Mutating a minibinder against Corynebacterium L-rhamnose mutarotase

The target, L-rhamnose mutarotase: MPNSTPNSFTHLVESAHSEQNSRQCFQLHVKPECIDEYVRAHQNVWPEMLNALTECGWRNYSLFLREEDGLVIGYFEADDVEEARRLMGQHPVNAKWQKEMAQYFVPGSPETPLPQYFRLT

The starting minibinder, 91 residues long: DNNGNGEKFDIEDEEEILEFVEEMFKKGAKYFWLILIDEETGEEFILTIFITKKGLEIYLFDDDDDDDDEFAEELLEYFSEKLQEIFKKLQ

In silico complex, binder last:
């Protein structure tokens, strides 16, 4: 029974991703009518927010946007991405930044990690 | 910074808040946050929710720099209990 057995895609990715603790790719959606303003906000990120990213161990953080539908892909590196996210989520500056950005997000479209399935070493 | 959805709820609308969180758990969200508004004072709180390897973690922040508010601590404790119940039920 295909649905009662281990998910074959999930099994494939998990067996290959021993190093996924140091990198994360995630997605979210911005309202299409808010794309320009959302992008503009990221050209003027608060200095204290930039400092919060560094304090929480985020490195090589990039955001990519598909203009057609507001899909945003984020990528970052850290010593331990789960810990880096935990530190960021409890950082007061990040809470204020997220509240400021909330107007741009599609309701009910959470930030969702995407699994790595290939990396050139 | 640019991660999550900031749905706004009246703090008194518990049923709506819990339904939203349950929906997010069912969608597989690992990180998201809500804005809870006290309509009497206009105070806003950010309820942040993580699902980690260790389980469910919840944080609450208000929108001023004074984080020693007893009400905020009571609010966090209340929602932590309710959200843990929902999370366990869905496991």
């Amino acid at each position: 029974m295909p649905n009662s057995t281990p998910n074959s895609f999930t099994h494939l990715v998990e067996s290959a991703h021993s190093e996924q603790n140091s990198r994360q790719c995630f997605q979210l959606h911005v309202k299409p009518e808010c794309i320009d303003e959302y992008v503009r906000a990221h050209q003027n990120v608060w200095p204290e927010m930039l400092n919060a990213l560094t304090e929480c161990g985020w490195r090589n953080y990039s955001l990519f946007l598909r203009e057609e539908d507001g899909l945003v892909i984020g990528y970052f590196e850290a010593d331990d991405v789960e810990e880096a996210r935990r530190l960021m989520g409890q950082h007061p500056v990040n809470a204020k930044w997220q509240k400021e950005m909330a107007q741009y997000f599609v309701p009910g479209s959470p930030e969702t990690p995407l699994p790595q399935y290939f990396r050139l070493t | 910074d640019n991660n999550g959805n900031g749905e706004k709820f009246d703090i008194e609308d518990e049923e709506e808040i819990l339904e939203f969180v349950e929906e997010m758990f069912k969608k597989g969200a690992k990180y998201f946050w809500l804005i809870l508004i006290d309509e009497e004072t206009g105070e806003e709180f950010i309820l942040t929710i993580f699902i980690t390897k260790k389980g469910l973690e919840i944080y609450l922040f208000d929108d001023d720099d004074d984080d020693d508010d007893e009400f905020a601590e009571e609010l966090l404790e209340y929602f932590s209990e309710k959200l843990q119940e929902i999370f366990k039920k869905l496991q």

The site is a mostly helical stretch of the target from E82 to Q103, plus the loop from F105 to P113 and nearby Q24 and K31. The starting design, which has no reliable placement on the target, is the first template, meaning the best design so far. All structures and outcomes here come from computation, not from measurement.

1. Are D1S and N3T, in the binder's N-terminal loop, good or bad for binding? Neither, by the prediction. Both put small hydroxyl side chains near the chain's tip, but the binder still finds no settled position. The template stays.

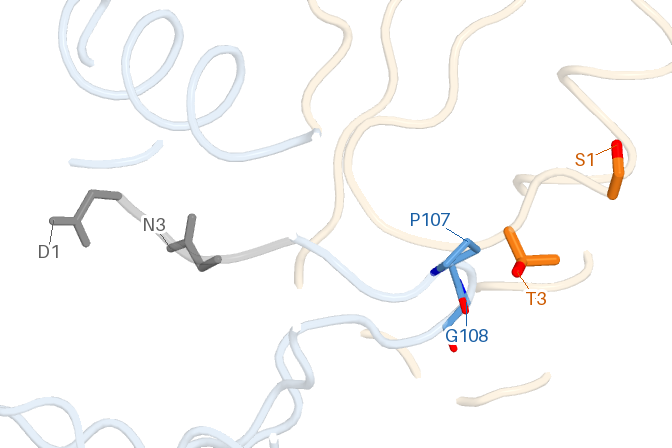
D1S and N3T near target P107 and G108, with the old binder overlaid on the new pose; old side chains are gray, new ones orange and target residues blue. These views use one predicted model apiece and draw its polar contacts as dashes; some don't hold up in repeat predictions, and the text doesn't count them.

2. What's the verdict on D1E, N2E, W33S and F61R? Neutral: predicted binding is about unchanged. Binder E1 forms a salt bridge with target R85 but sits near the like-charged E111. Binder E2 hydrogen-bonds to target Y38, H42 and W97, while on the binder's strands S33 bonds to target Q98 and R61 rests against target P92. These contacts bring no clear gain, and the mutations are dropped.

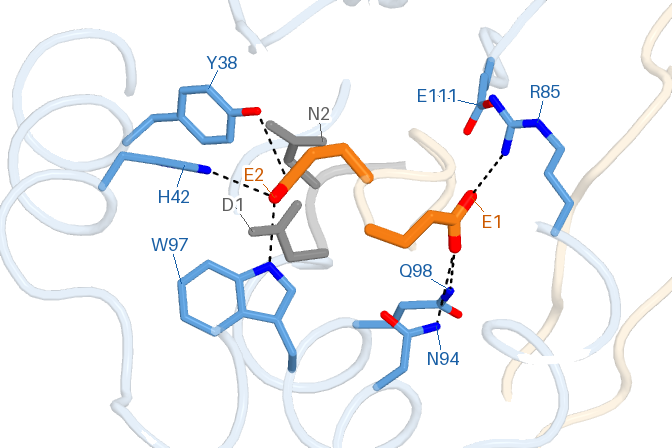
D1E and N2E among target Y38, H42, R85, N94, W97 and E111.

3. Is the variant with G4A and F61G affinity-enhancing, affinity-reducing or neutral? Affinity-reducing, as modelled. Neither design has a dependable pose, so contacts cannot explain it. Replacing an aromatic residue with flexible glycine may weaken the binder's fourth strand, though the loop mutation could also contribute.

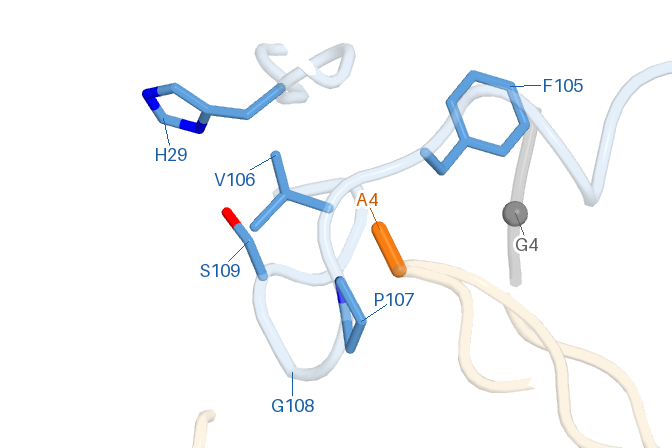
G4A near target H29 and F105 to S109, with the old binder overlaid on the new pose.

4. Does K53R reduce the binder's affinity for the target? No, predicted affinity seems steady. This loop position keeps its positive charge, and the binder's placement remains uncertain. The template is unchanged.

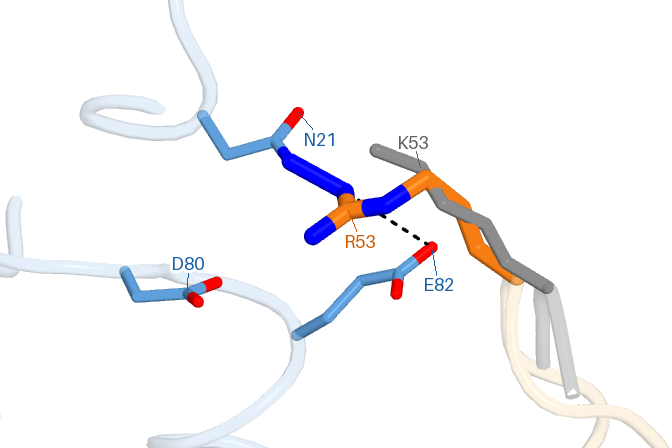
K53R with target N21, D80 and E82.

5. At a best estimate, do E7A, K27G, K30R and Y31K strengthen, weaken or preserve binding? They weaken it, by this prediction. There are no trustworthy contacts to compare. Glycine in the binder's first helix and the loss of a ring from its second strand are both plausible costs.

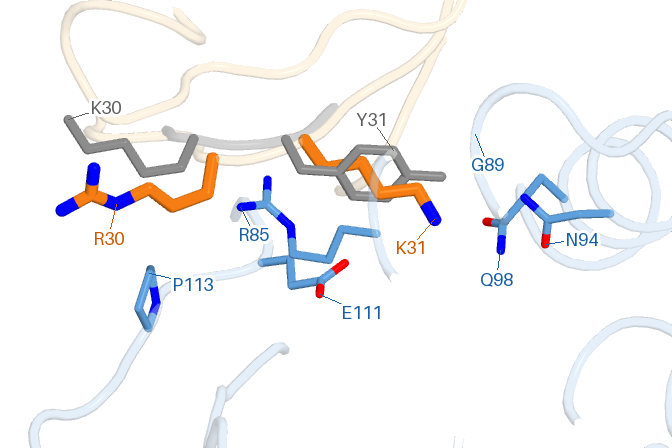
Y31K and K30R with target R85, G89, N94, Q98, E111 and P113.

6. Are E44L, I46P, K53F and E57N good or bad for binding? Bad, as computed. The pose is again unresolved. Proline lacks the backbone NH used in strand pairing and may disturb the binder's third strand, but its effect cannot be separated from the others.

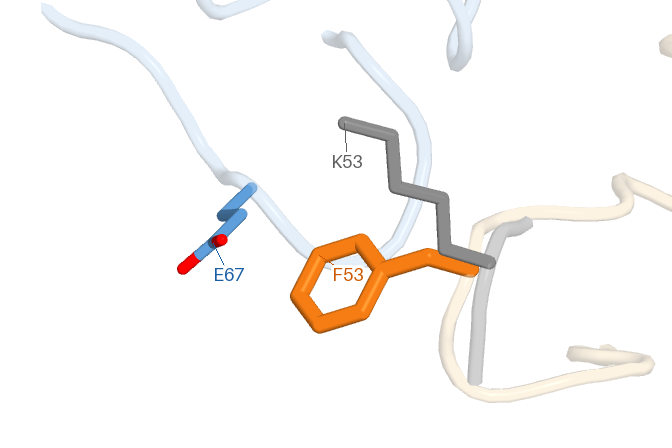
K53F near target E67, with the old binder overlaid on the new pose.

7. What's the verdict on W33Y and I46V? Favourable: predicted binding improves. The binder now takes a defined position. Its Y33, on the second strand, lies against target Q98 and A102 and hydrogen-bonds to the Q98 backbone. Its V46, on the third strand, nestles against target A95 and K99. Both side chains are smaller than before, which may let the sheet fit against the target helix, though neither is tested alone. This variant becomes the template.

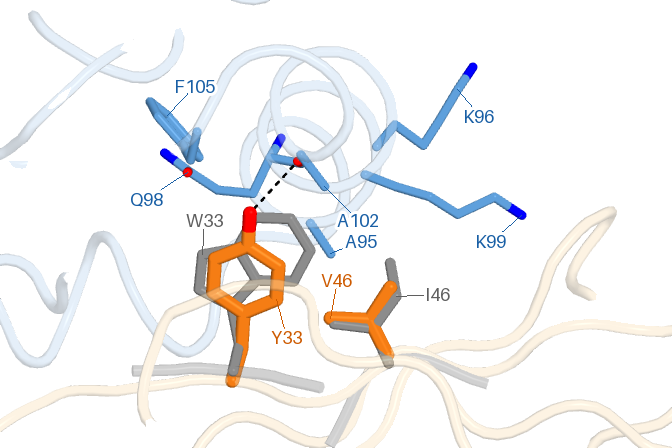
W33Y and I46V with target A95, Q98, K99 and A102.

8. Does I37V count as affinity-enhancing, affinity-reducing or neutral? Neutral, in the prediction. The pose shifts, but this second-strand position has no lasting contact with the target in either form, which probably explains why removing one carbon matters little. The template keeps I37.

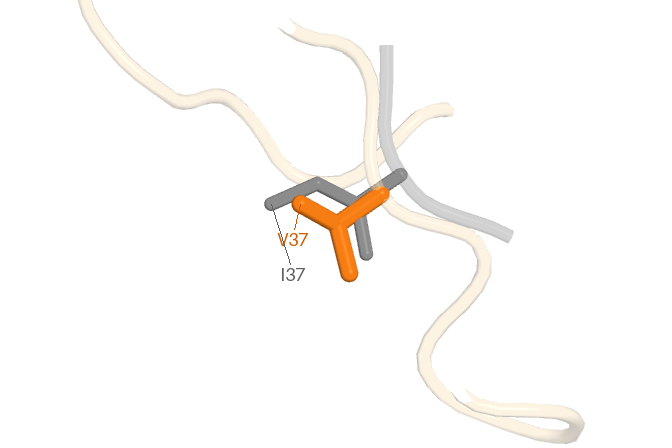
I37V, with no target residue close enough to draw.

9. Do E39K and Y59N reduce affinity? No, predicted affinity seems to increase. Binder loop position 39 makes no sustained contact before or after, and N59, on the fourth strand, leans on target Q90 as the tyrosine did. The gains lie elsewhere: binder T48 hydrogen-bonds to the backbone of target G89, and the backbone of binder K53 bonds to target E82. A smaller residue at 59 may allow a closer approach. Both mutations join the template.

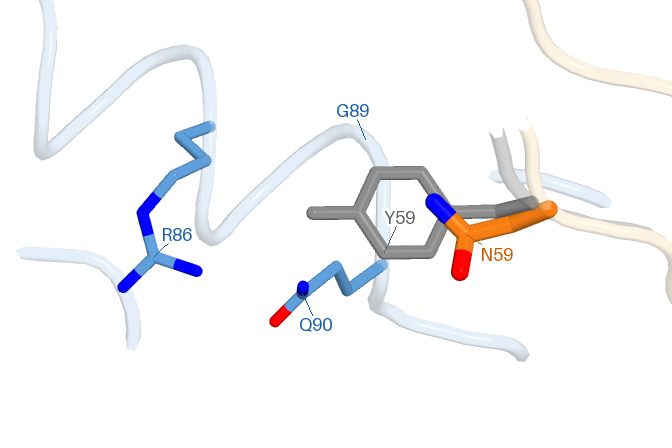
Y59N with target R86, G89 and Q90.

10. Would you expect G6V to strengthen, weaken or preserve binding? It strengthens binding, by the computed estimate. Glycine in this binder loop only grazes target A102, whereas valine sits against both A102 and F105, a sensible hydrophobic match. The pose shifts too: binder Y33 trades its bond to the target Q98 backbone for one to N94, binder T52 meets target R86, and binder K54 forms a salt bridge with target E83. As the only mutation, G6V earns the credit and is carried forward.

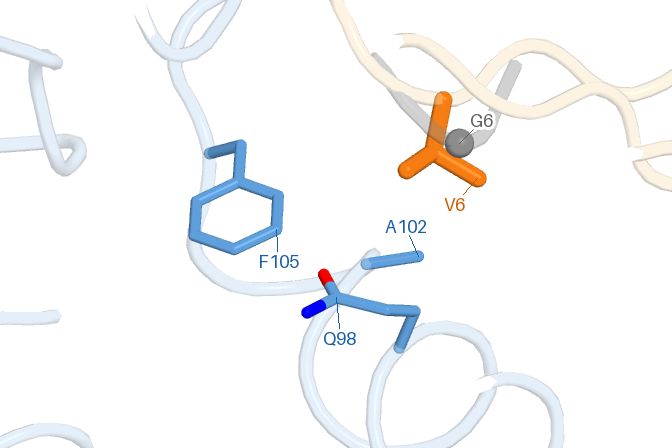
G6V with target Q98, A102 and F105.

11. Is F50Y good or bad for binding? Bad, according to the prediction. Either ring on the binder's third strand lies against target R85 and G89, but with tyrosine the pose moves. Binder Y31 gains a hydrogen bond to target Q24, while binder V6 leaves target A102 and binder K54 loses its salt bridge to target E83. The added hydroxyl may be hard to accommodate without a bonding partner. The template keeps F50.

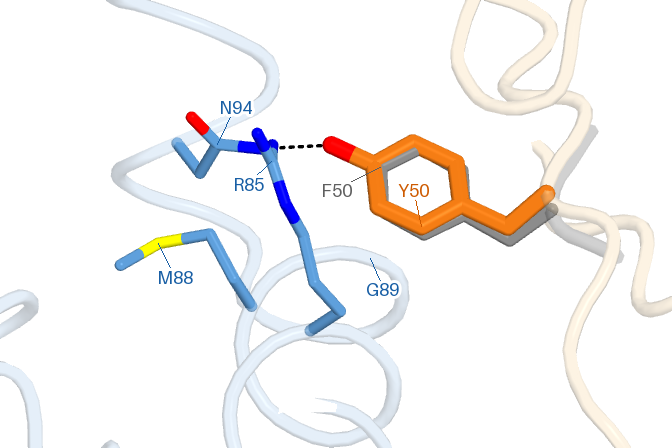
F50Y with target R85, M88, G89 and N94.

12. What's the verdict on N2K, Y33F, I35P and F61S? Strongly unfavourable, with far weaker predicted binding. Binder F33 lacks the hydroxyl to bond with target N94, and P35 gives up isoleucine's contact with target K99. Where binder F61 covered target Q90, H91, P92 and A95, serine only brushes A95. Binder position 2 loses a glancing contact with target P107. The binder shifts, gaining backbone hydrogen bonds with target G108 and E111, but its E44, V46 and T48 lose interactions with target K99, A95 and G89, respectively. The new loop contacts apparently cannot replace the sheet's hold on the helices.

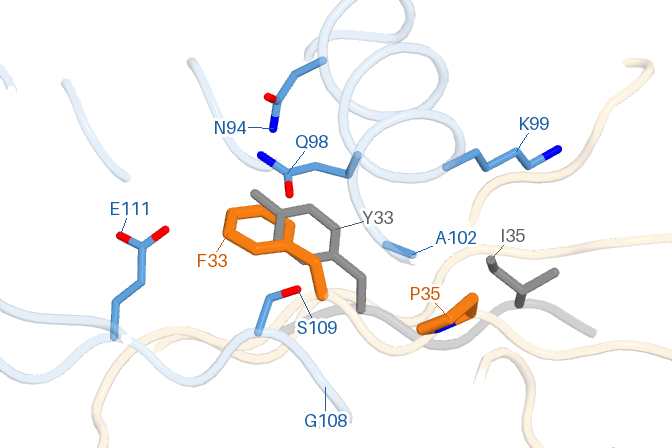
Y33F and I35P with target N94, Q98, K99, A102 and G108.

13. How would you classify D1G, N5S, K53A and D66E: affinity-enhancing, affinity-reducing or neutral? Affinity-enhancing, as modelled. All four lie in binder loops. Whereas N5 rested on target S109 and P110, S5 meets target K31 and Q103 and hydrogen-bonds to the Q103 backbone. Binder A53 keeps the backbone bond to target E82, which needs no lysine, and positions 1 and 66 still make no stable contact. Binder Y31 also gains a bond to target Q24. N5S is a plausible contributor, though not isolated, and all four enter the template.

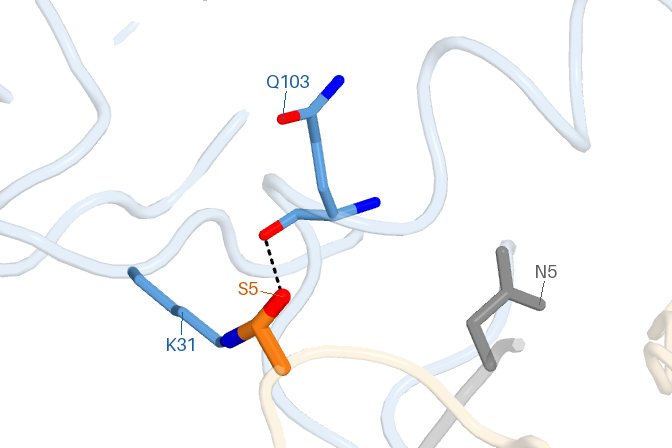
N5S near target K31 and Q103, with the old binder overlaid on the new pose.

14. Do V6A, E7G, Y31N and E43F reduce affinity? Yes, predicted affinity seems to decrease. Binder A6 keeps target A102 but loses Q103, and binder G7 gives up glutamate's contacts with target P107 and G108. Binder N31 hydrogen-bonds to target R85, whereas tyrosine bonded to Q24 and lay against R85 and P113. Position 43 stays out of regular contact. As the pose moves, binder Y33 and A53 also lose their hydrogen bonds. Shortening three contacting side chains together probably costs too much, and the template stands.

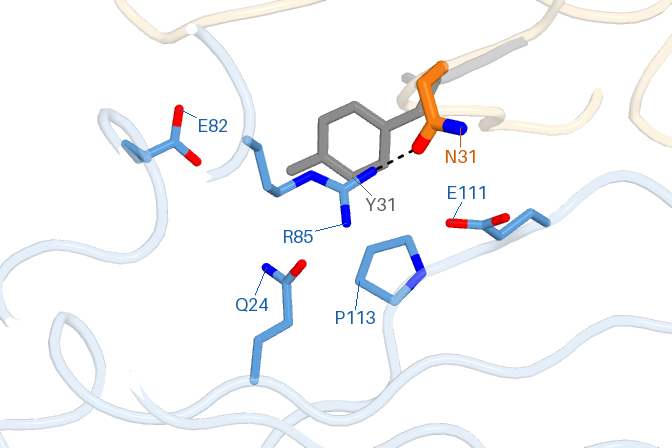
Y31N with target Q24, E82, R85, E111 and P113.

15. What is the best estimate for K30Y: does it strengthen, weaken or preserve binding? It weakens binding greatly, by this prediction. Lysine in this binder loop only skims target E82 and P113. Tyrosine hydrogen-bonds to target Q24, R85 and E111 and presses against T112 and P113, which looks attractive locally. But the pose shifts: binder Y31 loses target Q24 and P113, and binder F50 loses target G89. The new ring seems to compete with its neighbour for the same patch, at the expense of the wider interface. K30 stays.

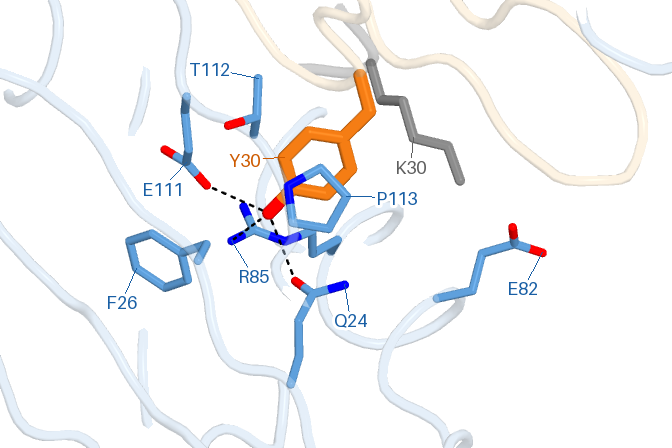
K30Y with target Q24, R85, E111, T112 and P113.

16. Are N2G and Y31D good or bad for binding? Very bad, as computed. Binder D31 forms a salt bridge with target R85, but sits near negatively charged E111 and loses tyrosine's packing and its bond to Q24. In the altered pose, the backbone of binder G2 bonds to target Y61, while binder E57 loses its salt bridge to target R86. The missing ring and the charge repulsion are likely causes, though N2G may share the blame. Neither mutation is kept.

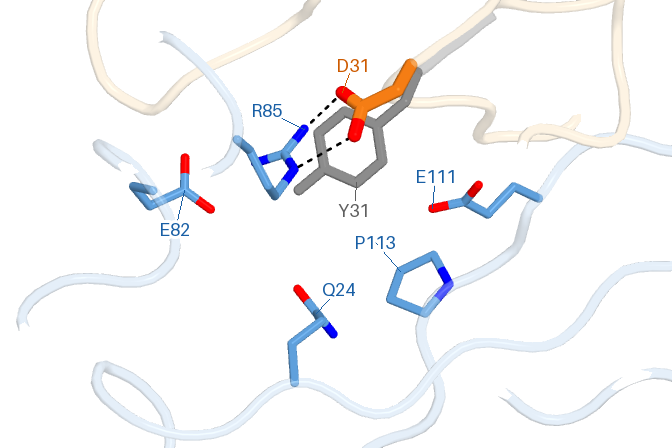
Y31D with target Q24, E82, R85, E111 and P113.

The best design overall is variant 13, carrying D1G, N5S, G6V, W33Y, E39K, I46V, K53A, Y59N and D66E. It is predicted to bind far better than the start, with a confidently modelled interface.

Its sequence: GNNGSVEKFDIEDEEEILEFVEEMFKKGAKYFYLILIDKETGEEFVLTIFITAKGLEINLFDDDDEDDDEFAEELLEYFSEKLQEIFKKLQ

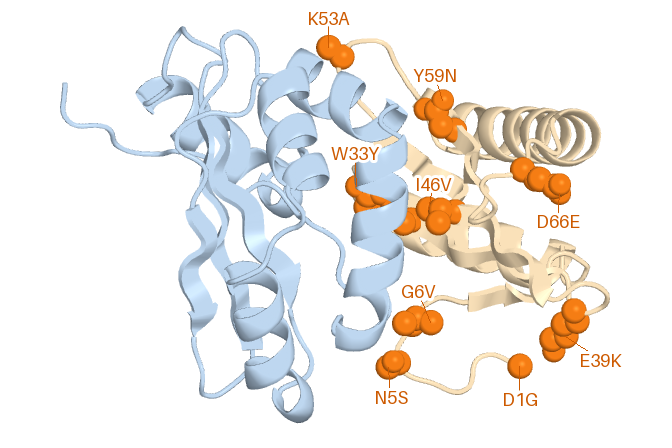
The whole final complex, with the target pale blue, the binder pale orange and side chains that differ from the start as orange spheres.

What does this target want from a binder? The predictions favour a sheet laid across the target's helices. Binder I35 and V46 supply aliphatic surface for target K99, whose charge is met by binder E44 and D63. Phenylalanines at binder positions 50 and 61 cover target R85 and G89 and the patch around P92. Polar side chains complete this face: binder Y33 bonds to target N94, T48 and N59 bond to the target G89 backbone, and E57 pairs with target R86. Many of these preferences rest on modelled contacts or grouped mutations.

At the edges, the predictions favour valine at binder position 6, the only gain traced to a single mutation. They also suggest a small hydrogen-bonding residue at 5, glutamate at 7 beside target P107 and G108, and tyrosine at 31 to span target Q24, R85 and P113. They disfavour tyrosine at 30 or 50 and, on the evidence of combined mutations, prolines in the strands, loss of the ring at 31 and very small residues at 61. A new contact appears to help most when it leaves the rest of the interface well seated.